Client: How does a small helical binder grip a surface that mixes exposed hydrophobic side chains with charged ones? Our target is the bacterial nitrogen regulatory protein P-II.

Target: MKKIEAIIKPFKLDEVKEALQDIGIQGLSVTEVKGFGRQKGHTELYRGAEYVVDFLPKVKVEVVVQDDMVDGAIEAIVQAARTDKIGDGKIFVSPVDQAIRIRTGESGDDAI

Starting minibinder: GLSPEERELFEFLADVAMEAGVLALFRDGSIEKAREVFVPEAEKFARFLREQGYKKIPEFYRIAEEAFDEAMDAWRRQ

Predicted structure:
């Protein structure tokens, strides 16, 4: 199983949530984060803006999925979150060695 | 009109102000509260643009208000 962490624009959160639900992913967590953006070939244009916009508002969506759902989940998030503008965000995927449902003690795929 | 460079900068700052409002919307469930965050952020960016010598500040406000209203409309539909 893998943890997917998607840092996305806040106004795309509901679309991402819906897209994940549509492919059968129910449980997710959301955290407010602040992102430090990168300039791409617009250094002069963004010079003063860096001082007025210190960090970009973002949300982080976290979900743990079975290995066979990872590619579908990534595609769903990308399609829902993309605006083709600066700050669309990033997706990180990492292994999860153990998942445990606190209420029942269920583990592994049964816990997610 | 805005030049391509002006439009890119104005849209970037407008979107940042809108996204700050959207975060407040998610915390409070209130478009009024979201606007109370959005407006000061948009004013801060408008002031920055004036200080940098940009002349088309009414166009910045239009772009920012359109982005914010569109985000609020999208939230209402869901």
């Amino acid at each position: 199983m893998k943890k997917i962490e998607a840092i996305i624009k806040p106004f795309k959160l509901d679309e991402v949530k819906e897209a994940l639900q549509d492919i059968g992913i129910q449980g997710l967590s959301v955290t407010e984060v602040k992102g430090f953006g990168r300039q791409k070939g617009h250094t002069e244009l963004y010079r003063g803006a860096e001082y007025v916009v210190d960090f970009l508002p973002k949300v982080k969506v976290e979900v743990v999925v079975q290995d066979d759902m990872v590619d579908g989940a990534i595609e769903a998030i990308v399609q829902a979150a993309r605006t083709d503008k600066i700050g669309d965000g990033k997706i990180f995927v990492s292994p999860v060695d153990q998942a445990i449902r606190i209420r029942t003690g269920e583990s592994g795929d049964d816990a997610i | 009109g805005l030049s391509p460079e002006e439009r890119e900068l104005f849209e970037f700052l407008a979107d940042v102000a809108m996204e700050a409002g959207v975060l407040a919307l998610f915390r409070d469930g209130s478009i009024e509260k979201a606007r109370e965050v959005f407006v000061p952020e948009a004013e801060k960016f408008a002031r920055f643009l004036r200080e940098q010598g940009y002349k088309k500040i009414p166009e910045f406000y239009r772009i920012a208000e359109e982005a914010f209203d569109e985000a609020m409309d999208a939230w209402r539909r869901q």

Consultant: It has to cover the nonpolar patches without burying polar groups that have no partner. The structures and outcomes I describe come from a structural model, so they are plausible but unmeasured predictions.

Client: What does E5Q do, early in the binder's first helix?

Consultant: It is computed to be neutral, so the starting design remains the current lead. Glu5 only grazes the target's Leu45, whereas Gln5 rests against it, but binder Phe12 loses contact with target Val53. The changes may offset each other.

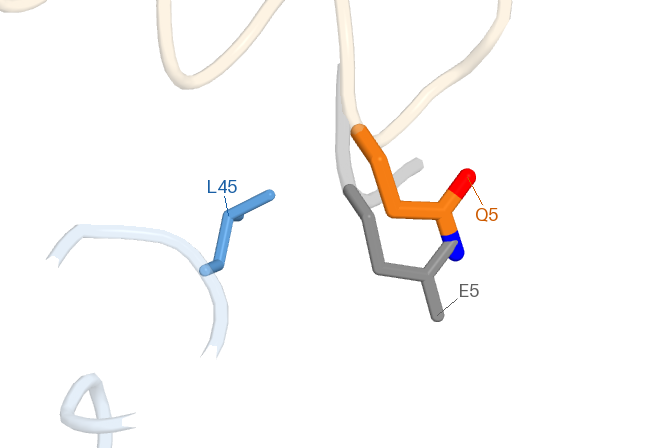
E5Q beside target Leu45, with the old side chain gray, the new one orange and the target's residues blue. The close-ups each come from a single predicted structure, whose polar contacts are dashed; a bond that most other predictions lack is treated as absent in the text.

Client: And E19L, further along that helix?

Consultant: That is computed to be strongly unfavorable, leaving no reliable pose. Glu19 lies against the target's Lys9, Pro10, Phe11 and Pro57, and hydrogen bonds to the Phe11 backbone. Leucine cannot make that bond and probably leaves a backbone polar group covered but unpaired.

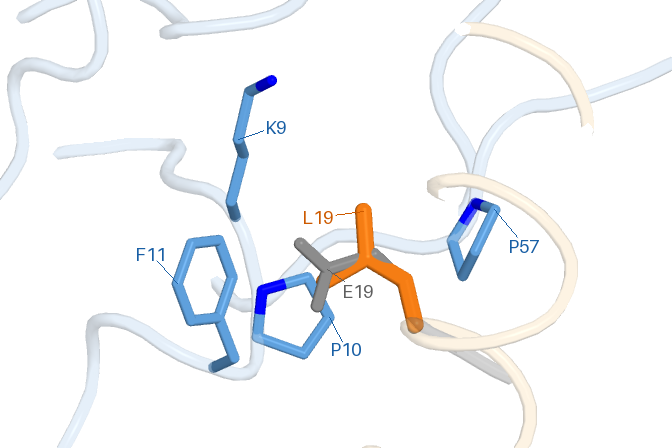
E19L laid onto the earlier pose, with target Lys9, Pro10, Phe11 and Pro57.

Client: What about K44M, in the second helix?

Consultant: The mutation is computed to be unfavorable. Lys44 packs against target Val52, presumably through its hydrocarbon stem, while methionine hardly reaches it. A more hydrophobic residue need not pack better.

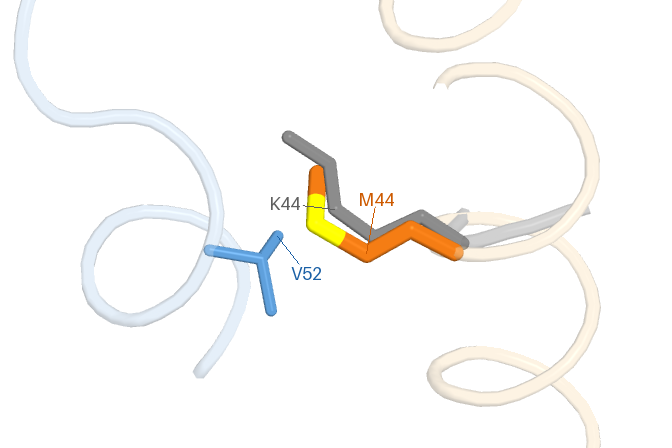
K44M next to target Val52.

Client: How does E8Y fare in the first helix?

Consultant: It is computed to be very unfavorable, and the model cannot place the binder with confidence. Glu8 touches target Leu45 and hydrogen bonds to Tyr46. A bulky ring may not fit there, though without a pose that is conjecture.

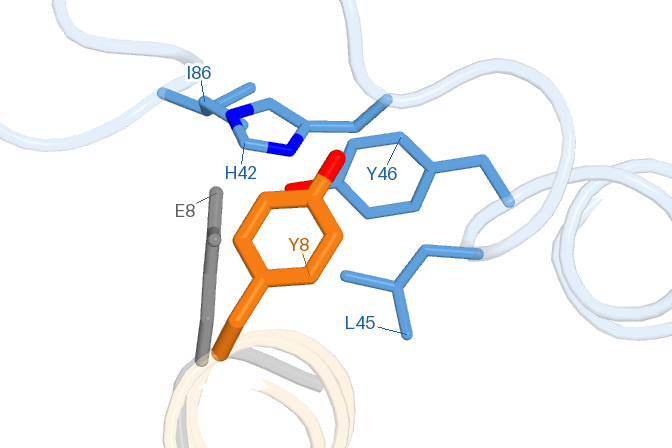
E8Y laid onto the earlier pose, near target His42, Leu45, Tyr46 and Ile86.

Client: Suppose we combine E5P, E8K and K44R.

Consultant: Together they are computed to be strongly unfavorable, with no dependable pose. The original residues lie by the target's Leu45, Tyr46 and Val52. Proline can disturb a helix and Lys8 reverses a charge, but their effects cannot be separated from that of Arg44.

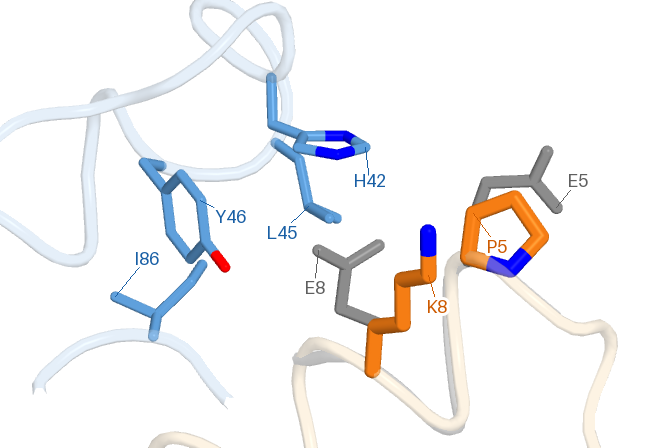
E8K and E5P laid onto the earlier pose, with target His42, Leu45, Tyr46 and Ile86.

Client: And E8D, L9Q and L23F, all in the first helix?

Consultant: This mutant is also computed to be highly unfavorable and has no trustworthy pose. Aspartate shortens the side chain that reached target Tyr46, and glutamine replaces a leucine that skimmed target Leu45 and Ala49. Phenylalanine adds bulk where Leu23 fitted against the target's Pro10, Glu32 and Pro57. Any of these could contribute.

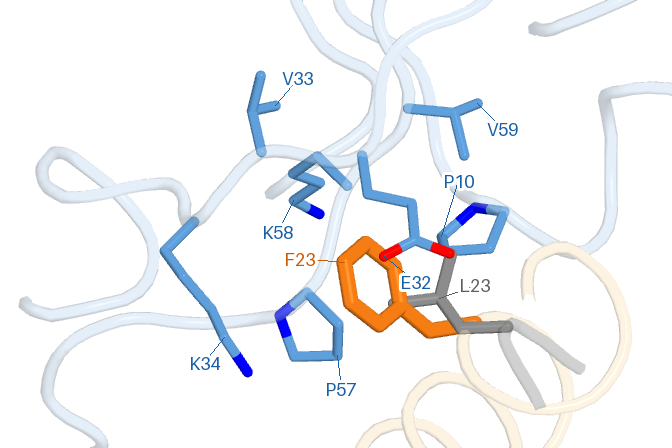
L23F among target Pro10, Glu32, Val33, Lys34, Pro57, Lys58 and Val59.

Client: What happens with F26H, F48W and Q78K?

Consultant: The combination is computed to be favorable and becomes the current lead. In the first helix, His26 keeps phenylalanine's contact with target Leu13 and trades packing on Pro10 for a hydrogen bond to its backbone. In the second, Trp48 covers the target's Gly48, Ala49 and Val52, as phenylalanine did. At the C-terminus, Lys78 forms a salt bridge with target Asp14, which glutamine only brushed. The new polar pairings may explain the gain, but no mutation is isolated.

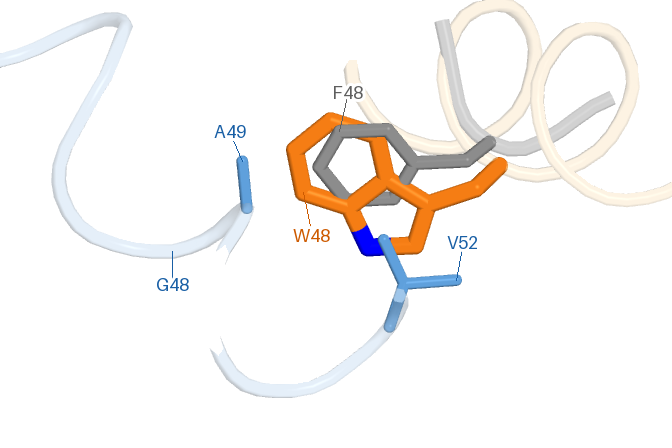
F48W against target Gly48, Ala49 and Val52.

Client: What does F12I do to that lead?

Consultant: This first-helix mutation is computed to be very unfavorable. Phe12 spans the target's Tyr46, Val53 and Leu56, while isoleucine reaches only Tyr46. The broad ring apparently bridges a hydrophobic patch that a shorter, branched side chain cannot cover.

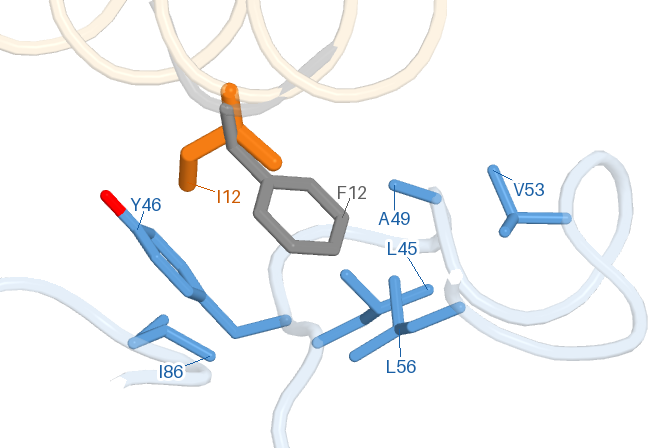
F12I with target Leu45, Tyr46, Ala49, Val53, Leu56 and Ile86.

Client: And E19N?

Consultant: It is computed to be favorable, so Asn19 joins the current lead. It gives up packing on target Phe11 but keeps the hydrogen bond to that backbone and the contacts with Pro10 and Pro57. Nearby, binder Glu11 gains a salt bridge with target Lys85, and binder Val22 meets target Phe11. Unlike leucine, a small amide can satisfy the backbone, and it probably costs less to bury than glutamate's charge.

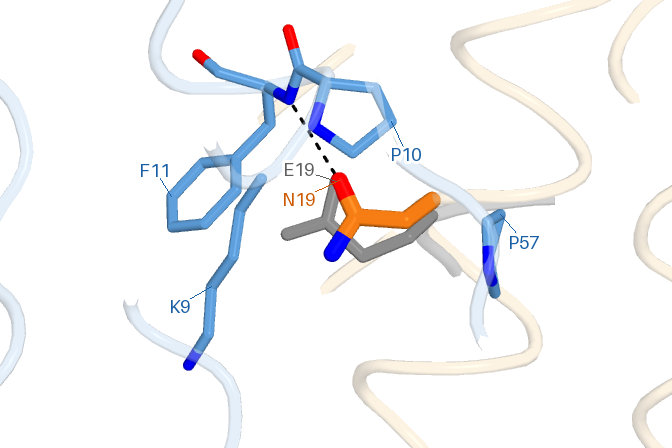
E19N with target Lys9, Pro10, Phe11 and Pro57.

Client: Next, N19R with L23T and K78Y.

Consultant: That set is computed to be strongly unfavorable, and no convincing pose emerges. Arginine puts a long cation where asparagine bonded to the target backbone. Threonine offers less surface to target Pro10 and Pro57, and tyrosine cannot form the salt bridge with Asp14. The blame cannot be apportioned.

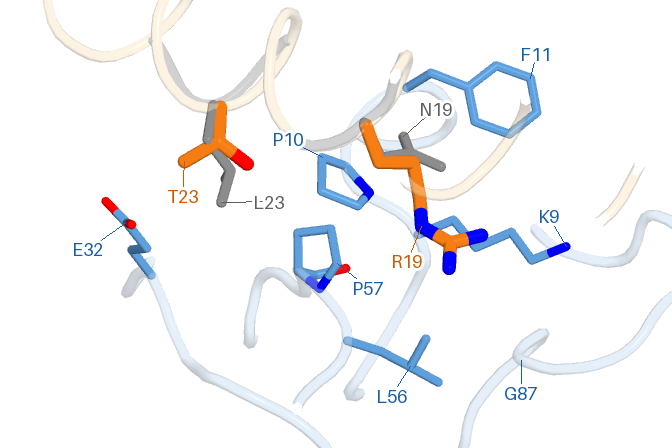
L23T and N19R laid onto the earlier pose, with target Lys9, Pro10, Phe11, Glu32, Leu56, Pro57 and Gly87.

Client: What about E8K, L9F and K78R?

Consultant: The result is computed to be highly unfavorable, and the binder shifts. Binder residues 8, 9 and 12 all leave target Tyr46: Lys8 finds no steady partner, and Phe9 turns to the target's Gln39, Gly41 and His42. Arg78 preserves the salt bridge with target Asp14, so I suspect the first-helix mutations.

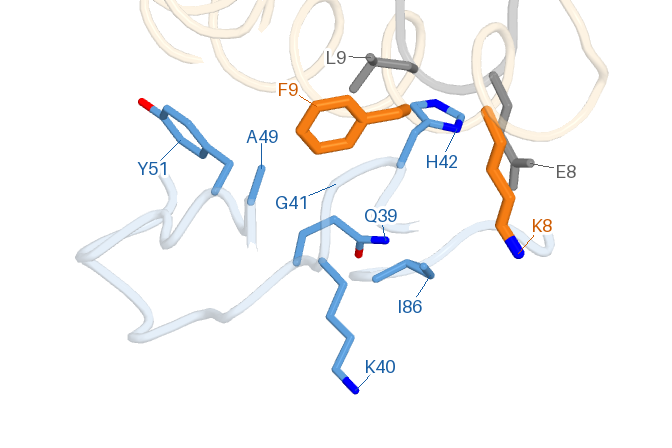
L9F and E8K with target Gln39, Lys40, Gly41, His42, Ala49, Tyr51 and Ile86.

Client: And W48M alone?

Consultant: Methionine there is computed to be unfavorable. It touches the target's Gly48, Ala49 and Val52 just as tryptophan does, so the contacts do not explain the loss. Perhaps a rigid, flat ring covers these small residues better than a flexible chain.

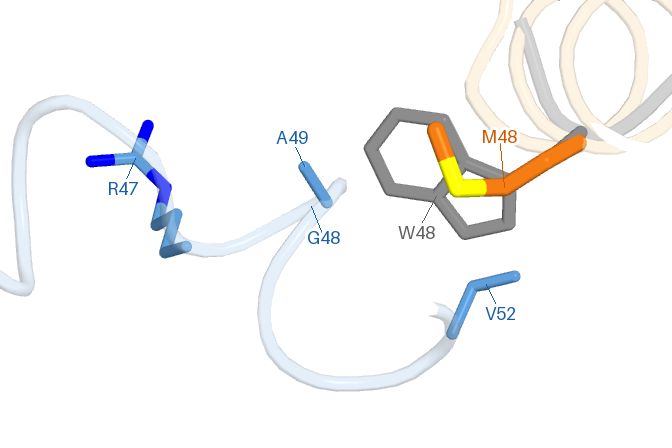
W48M with target Arg47, Gly48, Ala49 and Val52.

Client: How do L13Y, M18Y and A20M fare in the first helix?

Consultant: As a group they are computed to be very unfavorable. Tyr13 packs on target Tyr51 and Val53, and Met20 on Pro57, where their predecessors made little contact. Tyr18 stays on target Phe11. However, binder Val16 loses target Val53, binder Phe45 loses Val52, and Glu8's bond to Tyr46 disappears. The added bulk seems to displace existing packing.

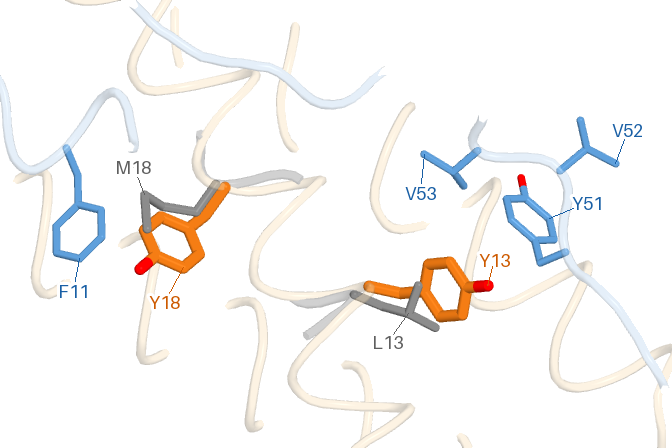
L13Y and M18Y with target Phe11, Tyr51, Val52 and Val53.

Client: What about G29K, in the loop after that helix?

Consultant: It is computed to be neutral and is not carried forward. Neither glycine nor lysine holds a contact with the target. Binder Glu8 loses its hydrogen bond to target Tyr46 at no evident cost, so that bond alone seems dispensable.

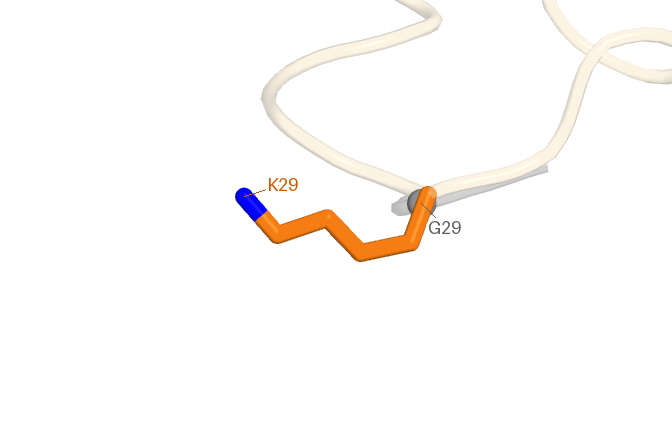
G29K, with no target residue close enough to draw.

Client: And L13H, M18S and A20L?

Consultant: These are computed to be strongly unfavorable, and the pose moves. Ser18 loses methionine's hold on target Phe11, His13 meets target Tyr51, and Leu20 reaches Pro57. Binder Glu8 and Phe12 both come off target Tyr46. As in the other mutant with a ring at position 13, new contacts with Tyr51 accompany lost packing elsewhere, though the cause is not isolated.

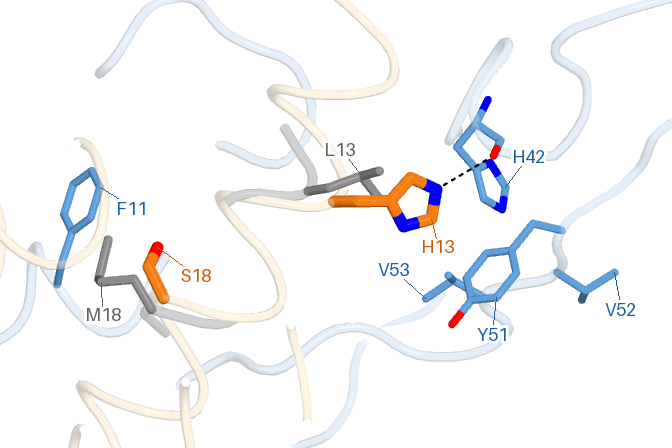
L13H and M18S with target Phe11, His42, Tyr51, Val52 and Val53.

Client: What do A20I, F45Y and W48F give?

Consultant: They are computed to be favorable, and this mutant is now the current lead. Ile20 packs against target Pro57, which alanine scarcely reached. In the second helix, Tyr45 keeps the contacts with target Val52 and Val53, and the restored Phe48 keeps Gly48, Ala49 and Val52. Filling the space by Pro57 may help, but Met20 and Leu20 also reached it in unfavorable mutants, so the credit stays with the set.

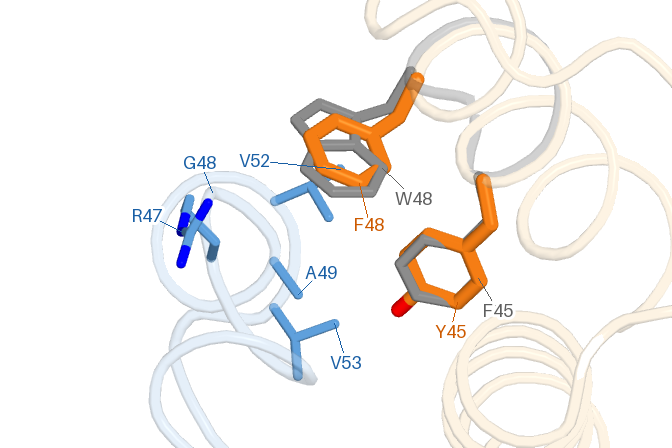
W48F and F45Y with target Arg47, Gly48, Ala49, Val52 and Val53.

Client: And R27E, at the end of the first helix?

Consultant: Reversing that charge is computed to be highly unfavorable, with no reliable pose left. Arg27 forms a salt bridge with target Glu32. Glutamate removes it and probably sets like charges against each other.

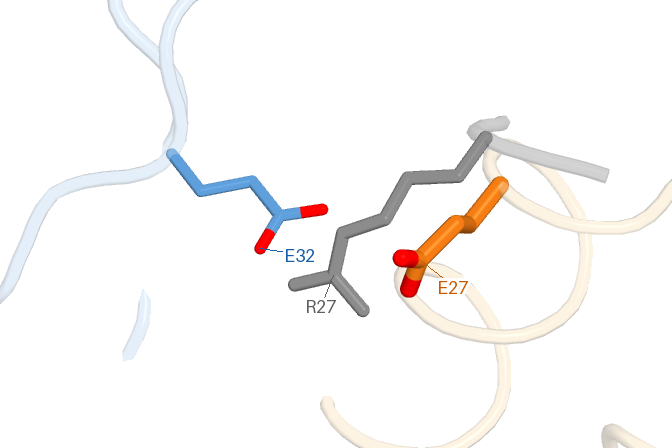
R27E with target Glu32.

Client: What about L9Y, E11Q and L23A?

Consultant: This mutant is computed to be very unfavorable, and its placement is uncertain. Tyrosine enlarges a residue that only skirted target Leu45 and Ala49, and glutamine removes the charge paired with target Lys85. Alanine is probably too short to replace Leu23 against the target's Pro10, Glu32 and Pro57. Their separate costs are unknown.

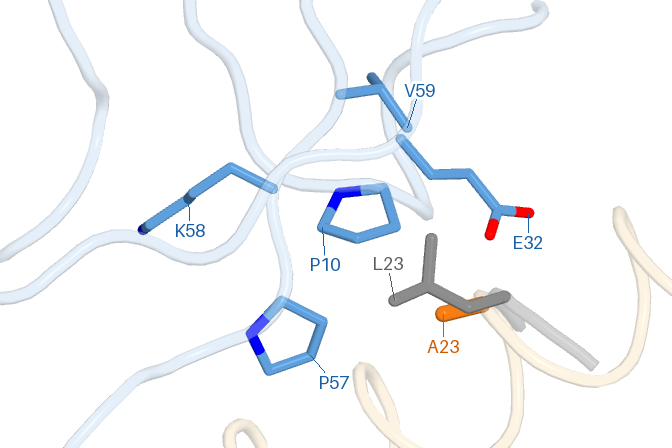
L23A with target Pro10, Glu32, Pro57, Lys58 and Val59.

Client: And G29K with V39L and P58D?

Consultant: They are computed to make no real difference, so the current lead stands. These positions, in a loop and the second and third helices, have no steady target contact before or after, which likely explains their tolerance.

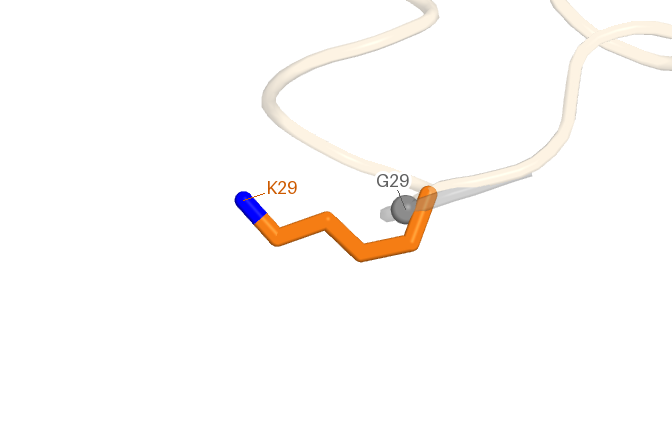
G29K from the combined mutant, with no target residue near enough to draw.

Client: Which design comes out best overall?

Consultant: The one carrying E19N, A20I, F26H, F45Y and Q78K, with position 48 back to phenylalanine. It is computed to be far more favorable than the start, and its interface is predicted with confidence.

Final design: GLSPEERELFEFLADVAMNIGVLALHRDGSIEKAREVFVPEAEKYARFLREQGYKKIPEFYRIAEEAFDEAMDAWRRK

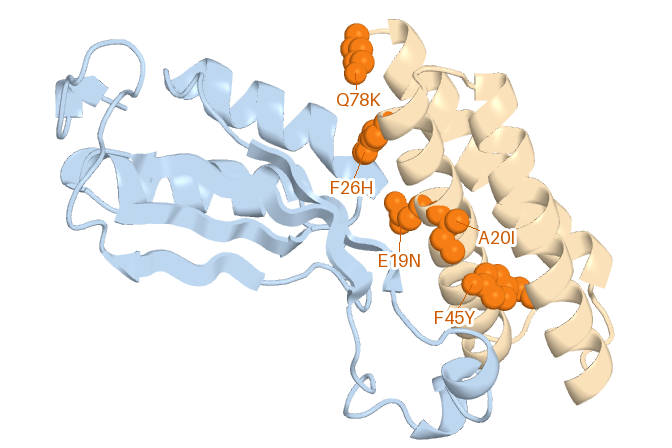
The final complex, with the target pale blue, the binder pale orange and side chains that differ from the start as orange spheres.

Client: So what does this target want from a binder?

Consultant: The predictions favor aromatic rings at binder position 12, over target Tyr46 and Leu56, and at 48, over target Gly48, Ala49 and Val52. Binder Lys44 and Tyr45 also cover Val52. Around the target's Pro10, Phe11 and Pro57, they favor a small hydrogen-bonding residue at binder position 19, surrounded by nonpolar Val16, Met18, Ile20, Val22 and Leu23, though these neighbors are never varied alone.

Among the charges, the best support is for binder Arg27 opposite target Glu32. Binder Lys78 with target Asp14, binder Glu11 with target Lys85, and binder His26 on target Pro10 and Leu13 also feature in the favored design, without individual tests.

The predictions argue against leucine at binder position 19, isoleucine at 12, an acid at 27, methionine at 44 or 48, and tyrosine at 8. Every mutant altering 8, 9, 13, 18 or 23 is computed to be unfavorable, mostly in combinations, so those positions are best left as they are.